# Designing a minibinder for a Marinimicrobia flagellar protein

An exposed strand edge offers backbone hydrogen bonds, nearby nonpolar side chains offer packing, and lysines and arginines offer charge. A binder must reconcile all three at this site on a flagellar protein from Candidatus Marinimicrobia. Both the structures and the binding outcomes described here are computational estimates, and none has been measured.

Target: MDQVRSVPRTGSPGAVTDTRPASDVTPFSEILGNKIKESDGLKFSAHAVRRLDDRGIMLSQNELSRLESGVQKMVDKGAQSSLLLMDDNAYIVSVKNRTVITAMDMQAARENVFTNIDSVAFL

Starting binder: SSYGHPAYLRLVYEGPLMRIELEADLREGPVLVVRWNFDPDVSVEEALRVLERLGRRILRRTRVSRRRMREFLEISKVVIRRNIEELRRRRRQQ

The binder's first strand pairs with the target's strand around Val120 and Phe122, while its second helix lies against the target's Leu83 and Arg110. Every mutation is in the binder, and each mutant is built on and compared with the baseline, the best design so far.

1. With aspartate in place of Gly4, phenylalanine in place of Ile75, proline in place of Val78 and serine in place of Asn83, the mutant is predicted to bind far worse. No reliable bound arrangement emerges. Proline may disrupt the second helix, and serine may not reach the target's Ile117 backbone as Asn83 does, but no single cause is isolated.

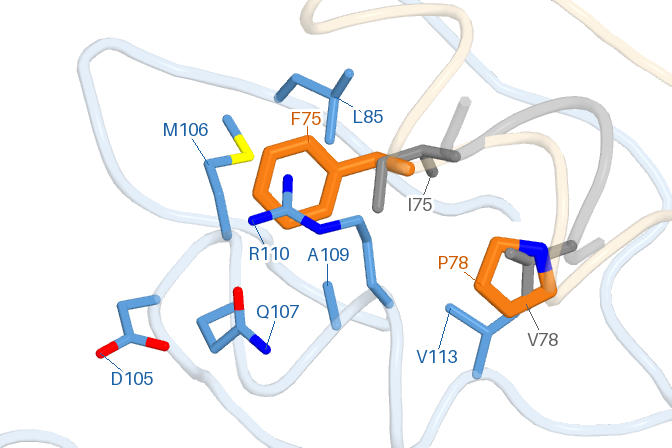
Phe75 and Pro78 are overlaid on the earlier pose near the target's Met106 and Arg110, with old side chains gray, new ones orange and target residues blue. The close-ups each come from a single predicted structure, whose polar contacts are dashed; the text follows the consensus of the predictions, so the two can differ.

2. Glycine in place of Glu28 and asparagine in place of Arg82 have a large positive predicted effect. Loop position 28 has no lasting target contact either way. Helix position 82 keeps the target's Val113 but loses Phe114, while binder Arg68 gains a salt bridge to target Asp88. Removing a positive charge near the target's Arg110 might help, though the contacts explain little. Both mutations enter the baseline.

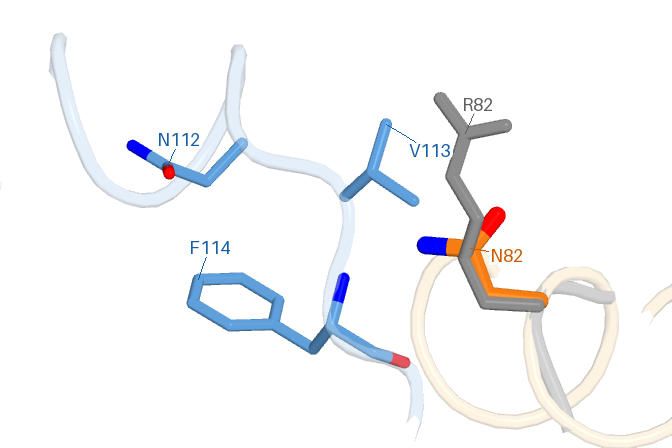
Asn82 and the overlaid Arg82 are shown with the target's Val113 and Phe114.

3. Isoleucine in place of Glu71 and phenylalanine in place of Ile75 give far worse predicted binding. On the second helix, Ile71 adds contact with the target's Phe122, and Phe75 extends to its Leu83, Ala109 and Phe114. However, the binder shifts, and its His5 and Ala7 lose packing. The cost near the N-terminus may outweigh the local gains.

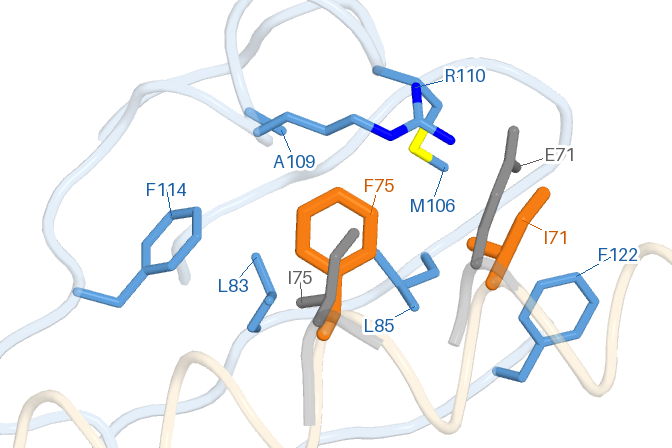
Ile71 and Phe75 are shown with the target's Leu83, Met106, Phe114 and Phe122.

4. A mutant with valine in place of His5 and aspartate in place of Ile75 is predicted to bind far worse. It finds no dependable pose. His5 had rested on the target's Lys73 and Leu123, and Ile75 on its Leu85, Met106 and Arg110. Burying a carboxylate in that largely nonpolar patch is a plausible penalty.

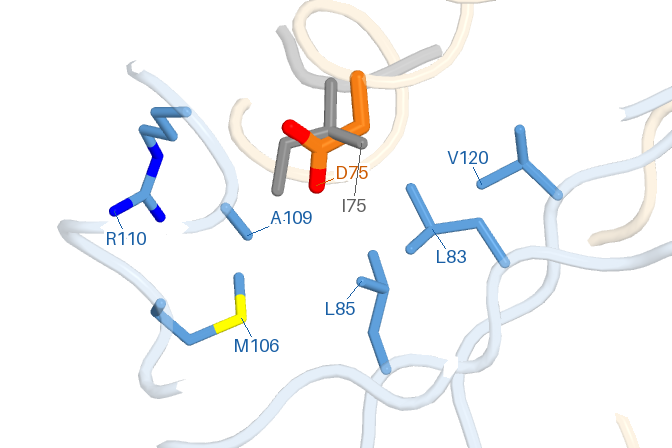
Asp75 is shown with the target's Leu85, Met106 and Arg110.

5. Phenylalanine in place of Tyr8 and leucine in place of Val31 leave predicted binding about the same. The ring on the first strand still meets the target's Met74 and Lys77, suggesting that its hydroxyl is dispensable here. Position 31, on the third strand, loses a contact with target Arg9. Neither mutation is kept.

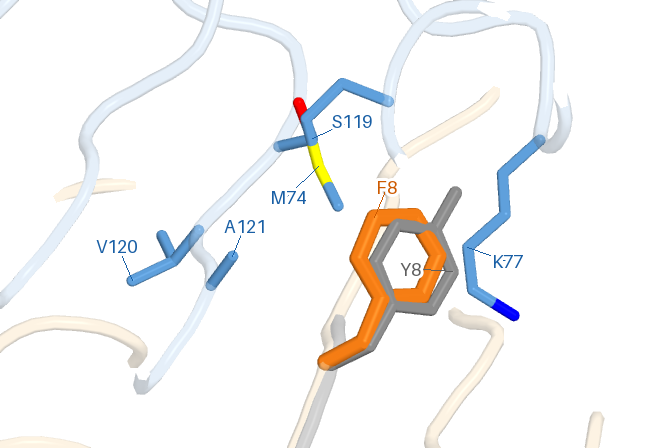
Phe8 and the overlaid Tyr8 are shown with the target's Met74 and Lys77.

6. For phenylalanine in place of Leu9 and glycine in place of Asp25, the predicted effect is strongly negative. Phe9 retains the backbone bond to the target's Val120 and adds packing there, but binder Ala7 and Met69 lose packing on target Phe122. The ring may crowd the interface, or glycine may loosen the second strand.

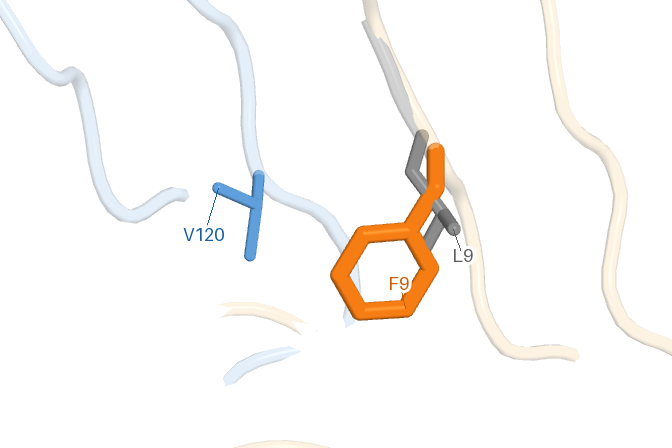
Phe9 is shown beside the target's Val120.

7. This mutant combines valine in place of His5, valine in place of Ala7, isoleucine in place of Glu71 and phenylalanine in place of Ile75, and is predicted to bind better. Ile71 and Phe75 make the same contacts as in mutant 3, and the binder again shifts. Val5 only grazes the target, Val7 preserves the backbone bond to target Phe122, and binder Tyr8 now also reaches the target's Lys73, Ala121 and Leu123. Only the valines distinguish this from mutant 3, so one or both apparently accommodate the repacked helix. All four mutations join the baseline.

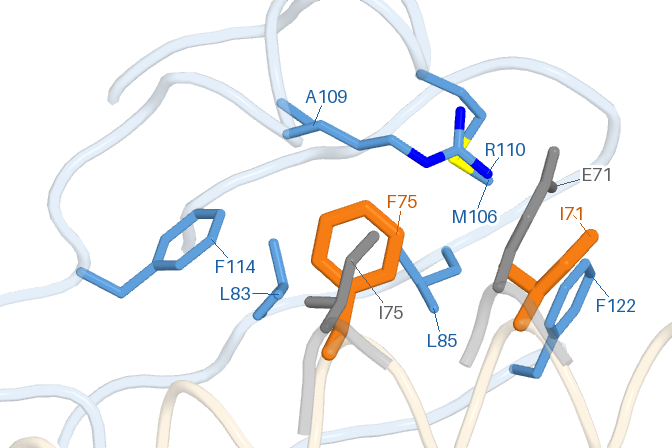
Ile71 and Phe75 are shown among the target's Leu85, Met106, Arg110 and Phe122.

8. Predicted binding is worse with asparagine in place of Glu23 and alanine in place of Asn83. The second strand loses its salt bridges to the target's Lys73 and Lys77, and the helix loses its hydrogen bond to the target's Ile117 backbone. Either loss could account for the decline.

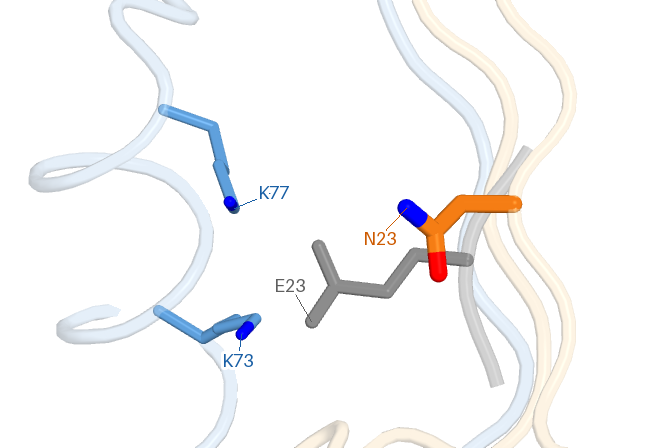
Asn23 is shown with the target's Lys73 and Lys77.

9. Threonine in place of Arg10 and glutamate in place of Arg53 have a roughly neutral predicted effect. Thr10 still touches the target's Lys77 but gives up arginine's hydrogen bonds to the backbone of Lys77 and Gly78, which therefore seem expendable. Position 53, on the first helix, makes no persistent target contact. The baseline stands.

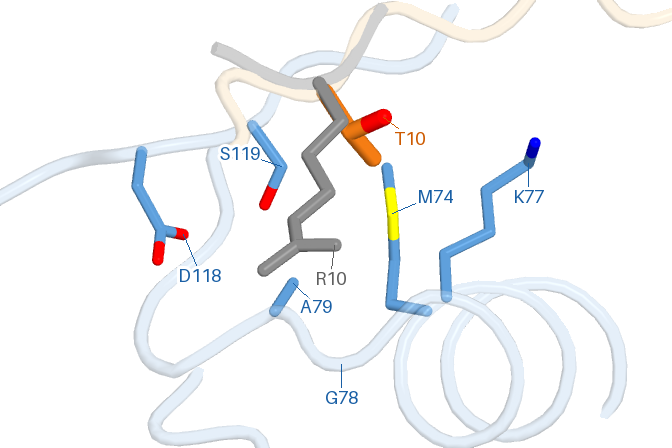
Thr10 is shown with the target's Lys77 and Gly78.

10. Pairing threonine in place of Arg10 with alanine in place of Asn82 barely alters predicted binding. Thr10 contacts the target's Lys77 and Ser119. Ala82 loses the hydrogen bond that Asn82 makes to target Phe114 in this baseline, and binder Glu21 gains a salt bridge to target Lys77. Asparagine itself seems unnecessary at 82, but neither mutation is retained.

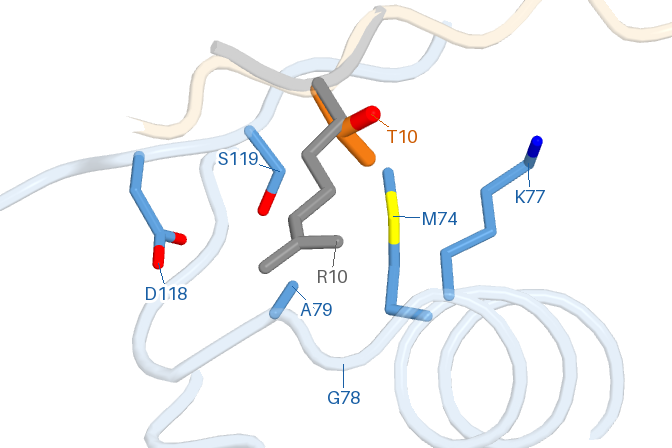
Thr10 is shown with the target's Lys77 and Ser119.

11. With phenylalanine in place of Ser2, alanine in place of Val7, glutamate in place of Tyr8 and aspartate in place of Ser76, the predicted effect is sharply negative. The complex cannot be placed with confidence. Losing the ring that covered the target's Met74, Ala121 and Leu123 is one likely cause. Another is placing a charge at helix position 76, close to target Val120.

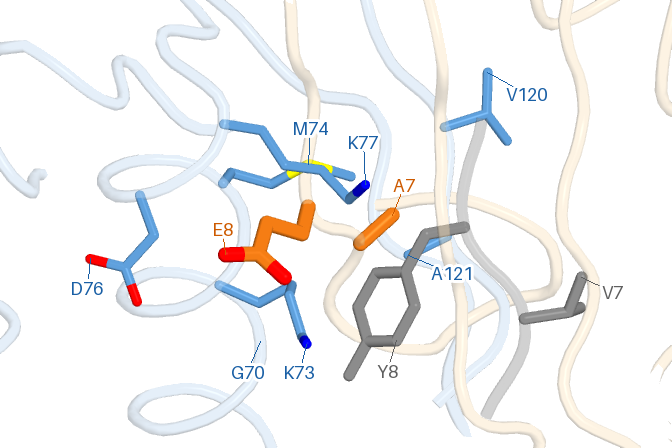
Glu8 and Ala7 are overlaid on the earlier pose near the target's Met74, Lys77 and Ala121.

12. Threonine in place of Val34 and leucine in place of Val78 make no clear difference to predicted binding. Strand position 34 has no stable target contact, and helix position 78 loses only a glancing one with the target's Phe114. Both appear peripheral, and the baseline is unchanged.

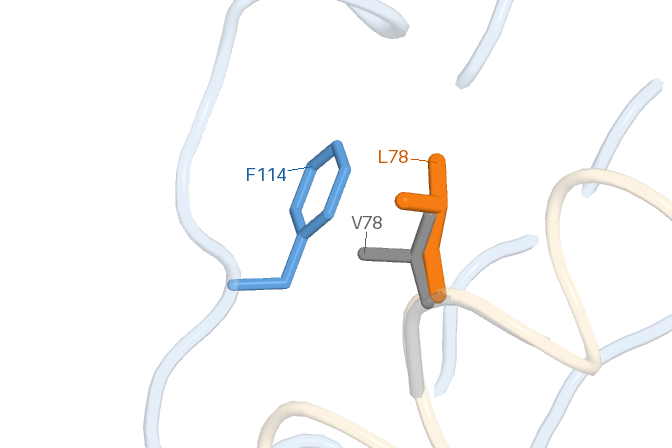
Leu78 is shown with the target's Phe114.

13. A mutant carrying methionine in place of Leu9, leucine in place of Ile71, valine in place of Phe72 and glutamate in place of Phe75 is predicted to bind worse. Met9 preserves leucine's contacts, but the helix gives up much of its packing. Leu71 loses the target's Met106, Val72 loses Val120 and Ala121, and Glu75 touches only Leu83 and Val120. Thinner nonpolar coverage probably explains the drop.

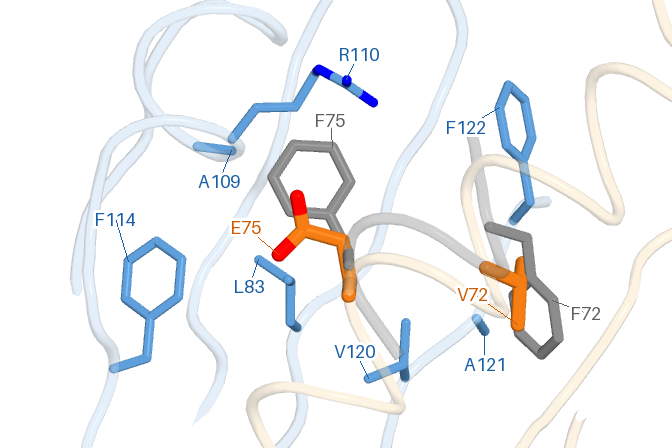
Glu75 and Val72 are shown with the target's Leu83, Val120 and Phe122.

14. Histidine in place of Arg68 and tryptophan in place of Phe75 have a negative predicted effect. His68 no longer sets a positive charge beside the target's Arg66, but it forfeits hydrogen bonds to the backbone of target Phe122 and Leu123. Trp75 loses target Met106 and gains no partner. The lost bonds, a poorer ring fit or both may be responsible.

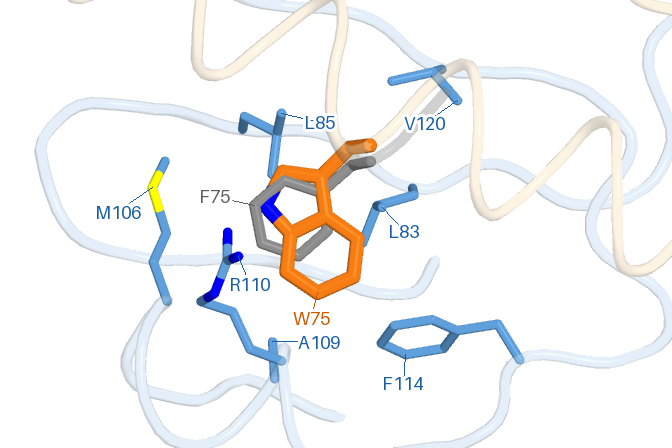
Trp75 is shown with the target's Leu83, Met106 and Phe114.

15. Aspartate in place of Arg10, glycine in place of Glu23, phenylalanine in place of Ile71 and tyrosine in place of Phe75 yield far worse predicted binding. Asp10 sits near the target's like-charged Asp118, Gly23 forms no salt bridges, and Phe71 only brushes target Met106. Tyr75 hydrogen-bonds to the Met106 backbone but loses target Phe114. Several small costs may be adding up.

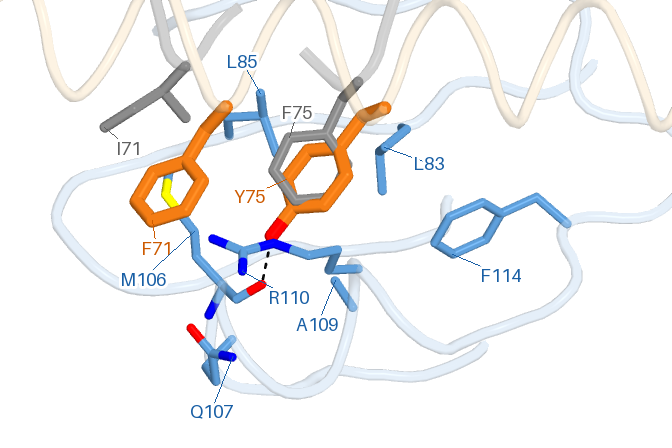
Tyr75 and Phe71 are shown with the target's Met106, Arg110 and Phe114.

16. With tyrosine in place of Leu11, serine in place of Glu23, glutamate in place of Ile71 and tyrosine in place of Phe75, the mutant is predicted to bind far worse. Tyr11 adds contacts with the target's Ile117 and Asp118, but Ser23 trades its salt bridges for a hydrogen bond to target Lys77. Glu71 approaches the like-charged target Asp88, and Tyr75 gains hydrogen bonds while losing the target's Leu83 and Phe114. The new polar contacts apparently fail to repay the lost packing and charge pairing.

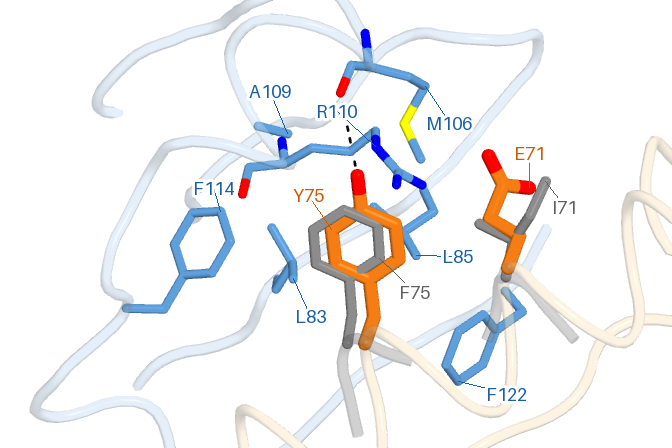
Tyr75 and Glu71, with the old side chains overlaid, are shown near the target's Met106, Arg110 and Phe122.

The best design overall is mutant 7, which is predicted to bind far better than the starting binder. It carries Val5, Val7, Gly28, Ile71, Phe75 and Asn82.

Final binder: SSYGVPVYLRLVYEGPLMRIELEADLRGGPVLVVRWNFDPDVSVEEALRVLERLGRRILRRTRVSRRRMRIFLEFSKVVIRNNIEELRRRRRQQ

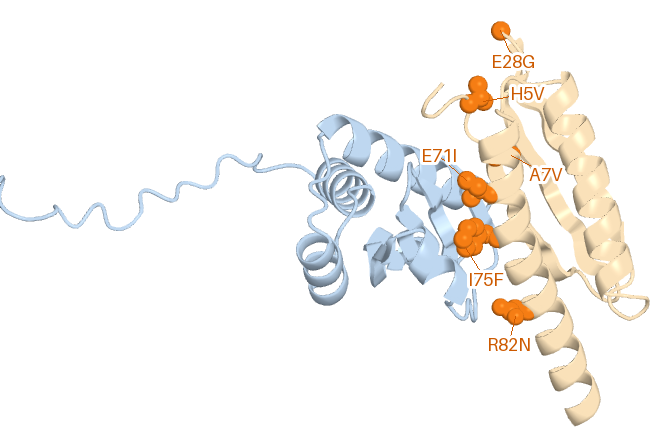
The final complex has the target in pale blue, the binder in pale orange and the side chains that differ from the start as orange spheres.

The predictions favor a binder whose positions 7, 9 and 11 pair through their backbone with the target's Phe122, Val120 and Asp118, with an aromatic ring at 8 covering target Met74. On the helix, they favor nonpolar Ile71, Phe72 and Phe75, spanning the target from Phe122 to Leu83, Met106 and Phe114. The Ile71 and Phe75 pair helps only in the design that also has valines at 5 and 7.

Around this core, the predictions support keeping binder Glu23 opposite the target's Lys73 and Lys77, and binder Arg68 and Asn83 for hydrogen bonds to the target's backbone, although none was changed alone. Binder position 10 tolerates threonine, and 82 tolerates alanine. Acids at 8 or 75, tyrosine or tryptophan at 75, and proline in the contacting helix appear only in mutants predicted to bind worse, so they are best avoided, even though their individual costs are unresolved.